Client: The target is a TfoX/Sxy family protein from Bacteroidota: MAYDELLADRIRHILKSRHVVFTEKKMMGGIGFMVDDKLCIGIFRNELMCRVHPEKMPDYLERTGARQMMHGKRQMKGYLNIADEGFDMDSDLEFWVQACLLFNPLAKSSKKKK

The starting nanobody is: QVQLVESGGGLVQAGGSLRLSCAASGSTSDIYNMGWYRQAPGKQRDFLAVITSDGETDYADSVKGRFTISRDNAKNTAYLQMNSLKVEDTAVYYCAADLPEFLDEFYWGQGTQVTVSS

This is the structural model for those sequences.
Amino acid sequence: MAYDELLADRIRHILKSRHVVFTEKKMMGGIGFMVDDKLCIGIFRNELMCRVHPEKMPDYLERTGARQMMHGKRQMKGYLNIADEGFDMDSDLEFWVQACLLFNPLAKSSKKKK
Amino acid sequence: QVQLVESGGGLVQAGGSLRLSCAASGSTSDIYNMGWYRQAPGKQRDFLAVITSDGETDYADSVKGRFTISRDNAKNTAYLQMNSLKVEDTAVYYCAADLPEFLDEFYWGQGTQVTVSS
């Protein structure tokens, strides 16, 4: 696998302990955790990929290891990567999982029908 | 609205090299990742390599050091340079692309056959 399977297990544990219904979906070079058929949190190249509220991005980006995801010169609003030092502690990982869960009801689905 | 067409497949002897191309057309300015997969008969489609719009790459362990992905954003084309080919590399090779807003959905090409003979 091209992603950190131990990190994936830590995410599964948190989601299960909070009784979140989720599925897992392969992404290009990684894995995504889907909640309500919407990407919630993922792993790409051993980093977290977080989908969060865009207006909270300035505060989130001040946290250790957080980086704005970019598409060329353009910011991918509401998407950030978290480097290893930003989720090494379980409490930090739980913070990011919670941040993603808070946004998820507002996220748009990639599915166009249904 | 993105179409992907692979080319460059064919028959090659073990130890040889091939370069695959994947040309994207349509609404290509939004493409984020481009990647390569392969599927051997009776097997699942396997991830090989990915390259972001910023040029960052990652590889499956089975091909690291032998395969190189690259990308020409001006041509909307990804390449897979395959060196030191083995019979086990025989498969249909597929190009994939995704968009920034929906990283969990891929566009796929039709595939190109690569056959490595001993």

Consultant: All structures and binding effects discussed here are computed predictions, not laboratory measurements.

Client: Binder Phe102 rests against target Ser109 and Ser110, and binder Glu105 salt-bridges target Lys25. With Phe102 to His and Glu105 to Asp, is binding stronger or weaker?

Consultant: Neither; it is predicted to be about equal, so the parent sequence stays. Both new residues hydrogen-bond to the target backbone around Lys112, perhaps offsetting the lost salt bridge.

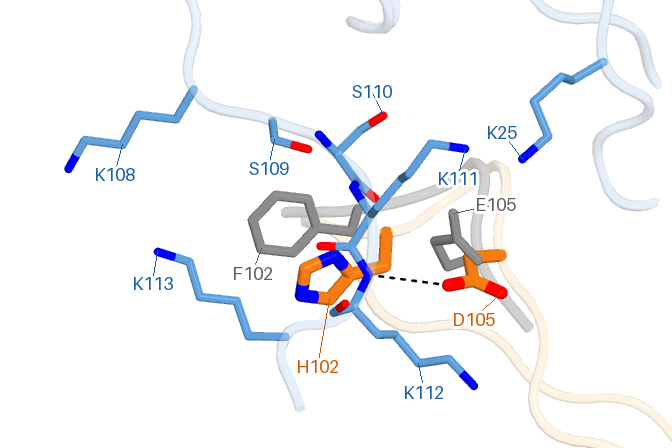
Phe102 to His and Glu105 to Asp near target Lys25 and Lys108 through Lys113, with old side chains gray, new ones orange and target residues blue. Here and below, any dashes link polar atoms that lie close in one sampled model; the text follows the consensus of the predictions, so the two can differ.

Client: Binder Ile31 hydrogen-bonds through its backbone to target His71, and binder Pro100 contacts target His71 and Met76. How does Ile31 to Tyr with Pro100 to Trp rank?

Consultant: Far below the parent sequence, with no reliable predicted placement. The larger rings may crowd that patch, though neither substitution is isolated.

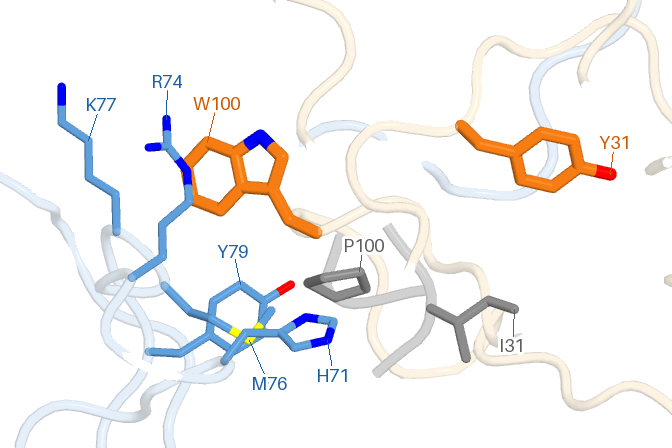
Pro100 to Trp and Ile31 to Tyr near target His71 and Met76.

Client: Binder Asn33 contacts target Met28, and binder Thr57 grazes target Arg45. Would Asn33 to Glu with Thr57 to Met bind more weakly or more strongly?

Consultant: Far more weakly, the prediction suggests, and the complex is uncertain. One possible cause is placing a charge against nonpolar methionine.

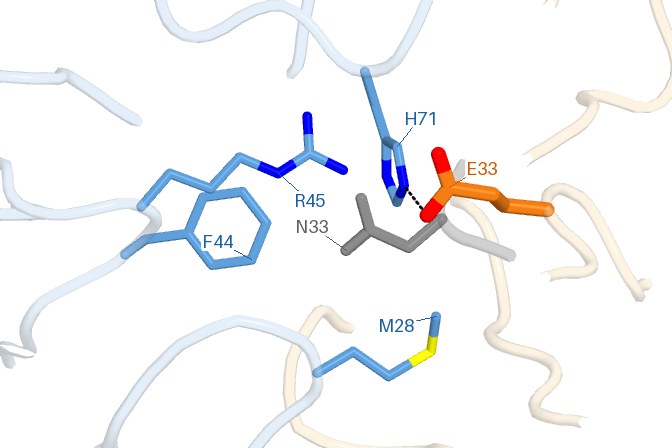
Asn33 to Glu near target Met28 and Phe44.

Client: Next come Ile31 to Leu, beside target His71; Glu105 to Tyr, at target Lys25 and Ser110; and Phe106 to Ile, against target Met27 and Met28. True or false: this variant binds less tightly.

Consultant: False; it is predicted to bind more tightly and becomes the parent sequence. Binder Leu31 keeps the backbone bond, Ile106 keeps both methionine contacts, and Tyr105 loses the salt bridge. Binder Leu103 gains target Met76 and Tyr79, so repacking may help, but no single substitution earns the credit.

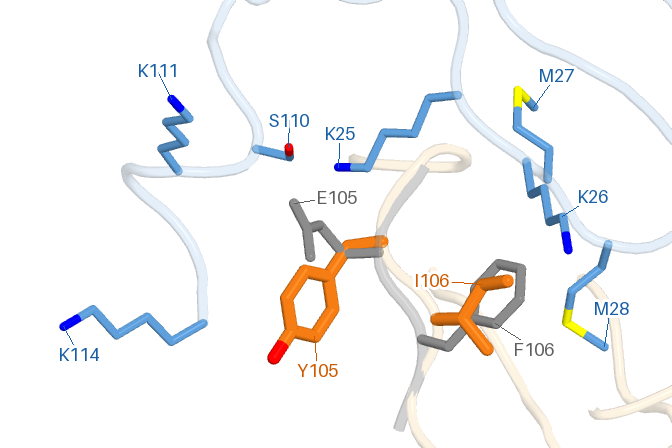
Phe106 to Ile and Glu105 to Tyr near target Met27, Met28 and Ser110.

Client: Binder Glu56 now only brushes target Arg45, and binder Asp98 lies against target Met28. Does Glu56 to Arg with Asp98 to Ser weaken binding?

Consultant: No, predicted binding strengthens, and both carry forward. Arg56 contacts target Phe44 and salt-bridges target Glu47, despite the like charge of nearby Arg67. Ser98 removes a charge beside the methionine. Either could explain the gain.

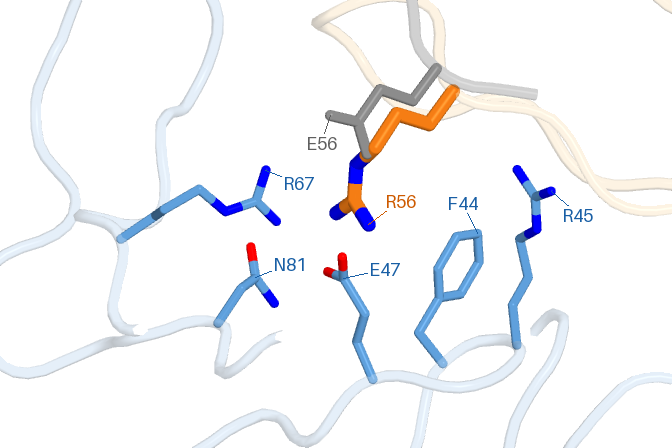
Glu56 to Arg near target Phe44, Glu47 and Arg67.

Client: Binder Ser98 skims target Met28, while binder Leu99 has no consistent partner. Stronger or weaker with Ser98 to Ala and Leu99 to Asp?

Consultant: Weaker, as modelled. Asp99 salt-bridges target Lys113, but other binder residues lose contacts with target Phe44, Met49 and His71, which may cost more.

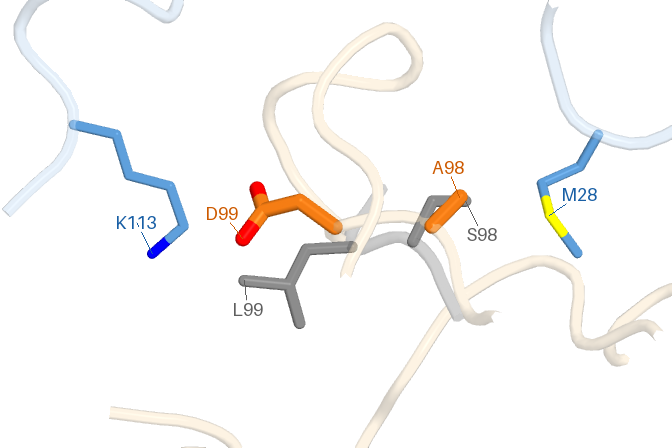
Leu99 to Asp and Ser98 to Ala near target Met28 and Lys113.

Client: Binder Ser29 makes no lasting contact, and Leu31 now just grazes target His71. Where does Ser29 to Gly with Leu31 to Phe rank?

Consultant: Level with the parent sequence in predicted binding, so neither is kept. Both remain peripheral, which probably explains the tolerance.

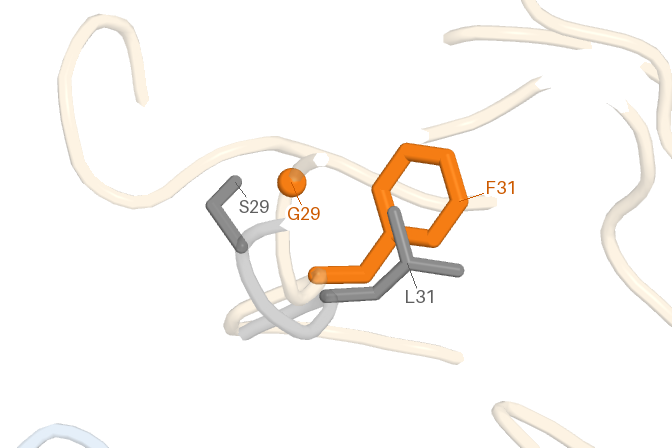
Leu31 to Phe and Ser29 to Gly, with no target residue near enough to draw.

Client: Binder Gly35 brushes target Met28. Binder Asp104 salt-bridges target Lys25, hydrogen-bonds to Ser110 and contacts Met34. Would Gly35 to Phe with Asp104 to Tyr weaken or strengthen binding?

Consultant: It is expected to weaken it greatly, and no dependable complex emerges. Losing the salt bridge or forcing a ring into glycine's space could be responsible.

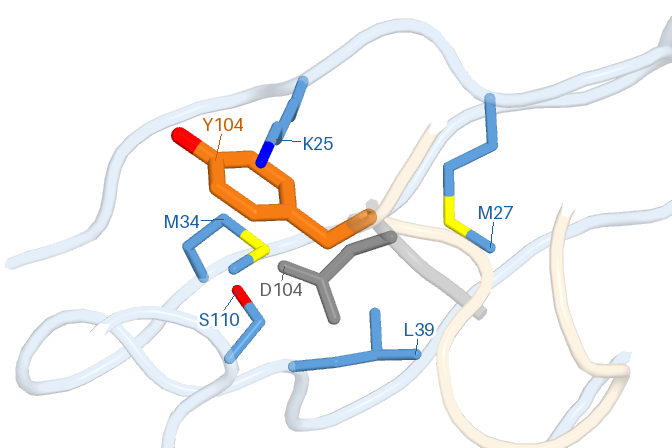
Asp104 to Tyr, overlaid on the parent sequence's pose, near target Lys25, Met34 and Ser110.

Client: Binder Phe102 lies along target Lys108, Ser109, Ser110 and Lys113, and binder Tyr107 hydrogen-bonds to that last lysine. True or false: Phe102 to Leu with Tyr107 to Phe binds less tightly.

Consultant: True, by prediction. Leu102 retains only target Ser110, and Phe107 lacks the hydrogen-bonding hydroxyl, probably loosening the hold on the target's tail.

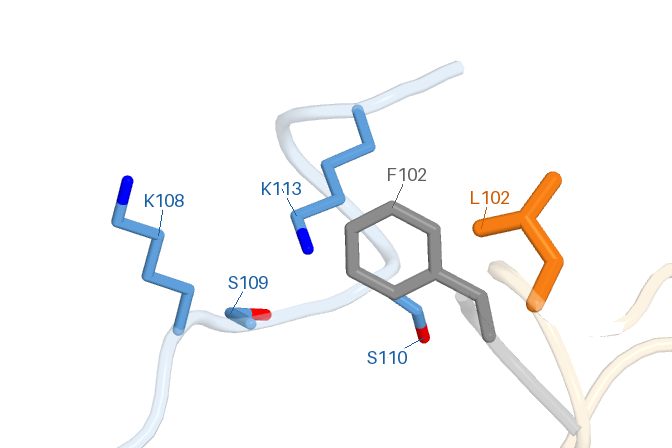
Phe102 to Leu near target Lys108, Ser109, Ser110 and Lys113.

Client: Binder Asp30 pairs with target Arg74, Glu101 grazes target Tyr79, and Asp104 holds target Lys25. Does combining Asp30 to Tyr, Glu101 to Met and Asp104 to Gly weaken binding?

Consultant: Yes, predicted binding falls sharply, leaving the placement uncertain. Removing acidic partners for the target's positive charges is a plausible cause.

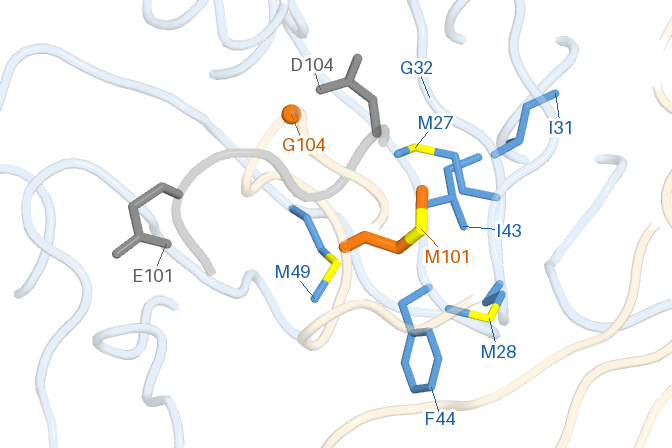
Asp104 to Gly and Glu101 to Met with target Met27, Met28, Phe44 and Met49.

Client: Binder Leu103 nestles among target Met49, Met76 and Tyr79, while binder Leu31 and Gly35 make only glancing contacts. Stronger or weaker with Leu31 to Pro, Gly35 to Leu and Leu103 to Arg?

Consultant: Much weaker in the prediction, with no trustworthy arrangement. Arginine probably suits that hydrophobic patch poorly, though proline's rigidity or bulk at binder position 35 could also matter.

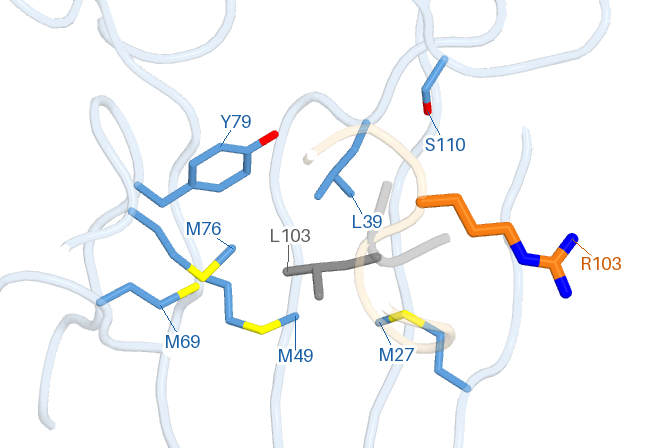
Leu103 to Arg near target Met49, Met76 and Tyr79.

Client: Binder Asp58 contacts target Ala2 and Arg45, and binder Asp104 still pairs with target Lys25. How does Asp58 to Ser with Asp104 to Arg rank?

Consultant: Far below the parent sequence, as computed. Ser58 hydrogen-bonds to target Ala2's backbone, and Arg104 salt-bridges target Asp37. However, a positive charge replaces the negative one beside target Lys25, possibly outweighing both gains.

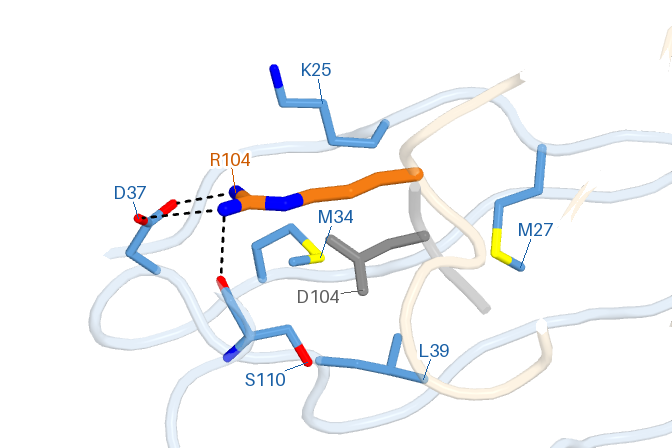
Asp104 to Arg near target Lys25, Met34 and Asp37.

Client: Binder Asp54 skims target Met70, Thr57's backbone bonds to target Arg45, and Leu103 occupies the hydrophobic patch. Would Asp54 to Phe, Thr57 to Gln and Leu103 to Phe bind more weakly or more strongly?

Consultant: Much more weakly, according to the model. Both phenylalanines add contacts, but Gln57 disengages, binder Asp30 loses its salt bridge, and binder Tyr37 and Val50 leave target Met28. Added bulk may disturb the wider fit.

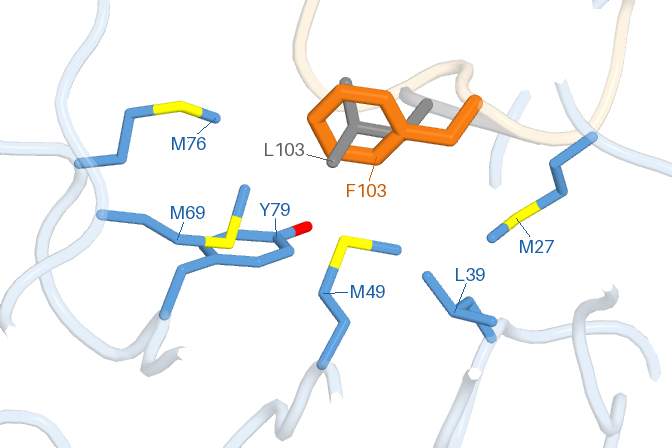
Leu103 to Phe near target Met27, Met49, Met69, Met76 and Tyr79.

Client: Binder Arg56 pairs with target Glu47, Phe102 lines the target's tail, and Ile106 touches target Met28. True or false: Arg56 to Gly, Phe102 to His and Ile106 to Asp together loosen binding.

Consultant: True, by a large predicted margin, and no convincing complex forms. His102 appears in an earlier neutral variant, so suspicion falls more on losing arginine or putting aspartate against methionine.

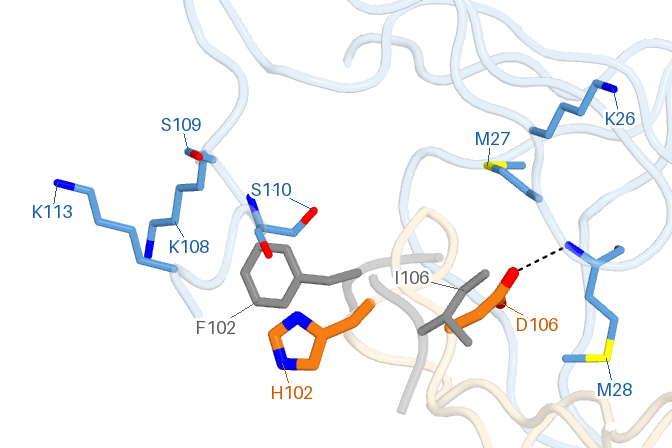
Phe102 to His and Ile106 to Asp near target Met27, Met28 and Ser110.

Client: Binder Ser29 has no regular partner, whereas Asp104 engages target Lys25, Met34 and Ser110. Does Ser29 to Met with Asp104 to Glu weaken binding?

Consultant: Yes, the predicted loss is large, with the binder's position unresolved. Glutamate keeps the charge, so aspartate's shorter reach may matter, although an effect of Met29 cannot be excluded.

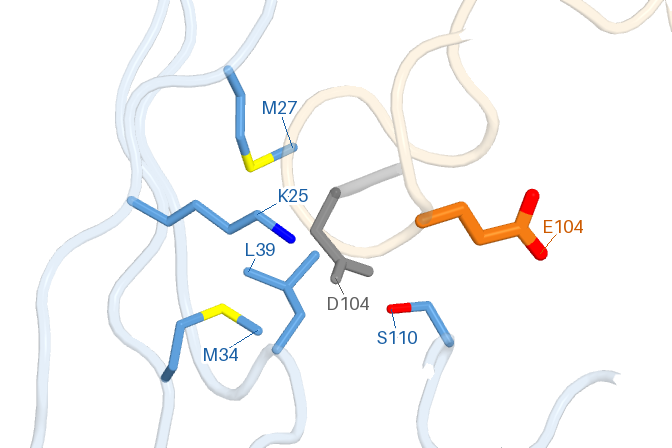
Asp104 to Glu, overlaid on the parent sequence's pose, near target Lys25, Met34 and Ser110.

Client: Neither binder Ser29 nor Leu99 touches the target consistently. Stronger or weaker with Ser29 to Ile and Leu99 to Asp?

Consultant: Stronger, as predicted, and both are kept. The binder shifts: Asp99 and Leu31's backbone hydrogen-bond to target His71, and binder Tyr37 bonds to target Gly29's backbone, while binder Asp30 loses its salt bridge. Ile29 still lacks a steady partner. Asp99 also appears in a losing variant, so any benefit seems to depend on context.

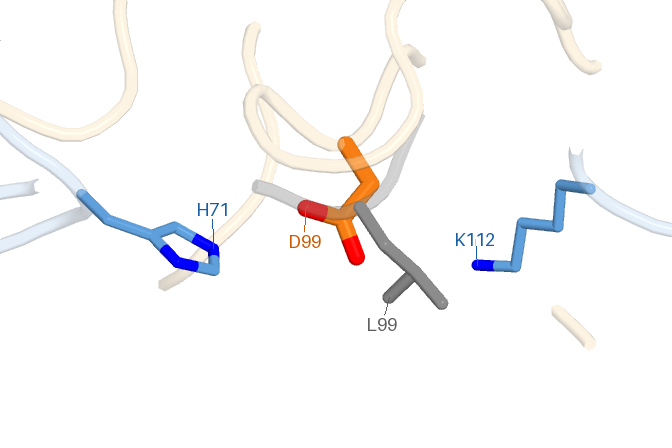
Leu99 to Asp near target His71 and Lys112.

Client: Which design is best overall?

Consultant: That last variant, with a confidently modelled interface and predicted binding far better than the start: QVQLVESGGGLVQAGGSLRLSCAASGSTIDLYNMGWYRQAPGKQRDFLAVITSDGRTDYADSVKGRFTISRDNAKNTAYLQMNSLKVEDTAVYYCAASDPEFLDYIYWGQGTQVTVSS

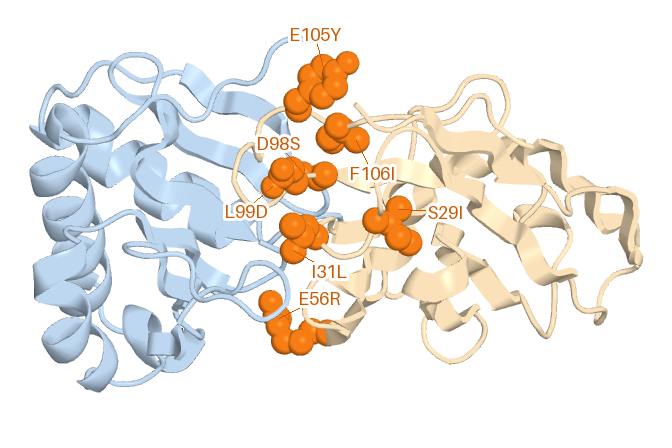
The final complex, with the target pale blue, the binder pale orange and side chains that differ from the start as orange spheres.

Client: What does this target want from a binder?

Consultant: The predictions favor moderately sized hydrophobic side chains, binder Val50, Leu103 and Ile106, against target Met27, Met28 and Met49, with small, neutral binder Ser98 alongside. Around them, binder Asp58 pairs with target Arg45, binder Leu31, Asp99 and Pro100 meet target His71, and binder Phe102 lays its ring along the lysine-rich tail.

They also favor keeping binder Asp104 near target Lys25: every variant replacing it fares far worse, though always with other substitutions. With the same caveat, avoid charges against the central methionines and extra bulk at binder positions 35, 100 and 103.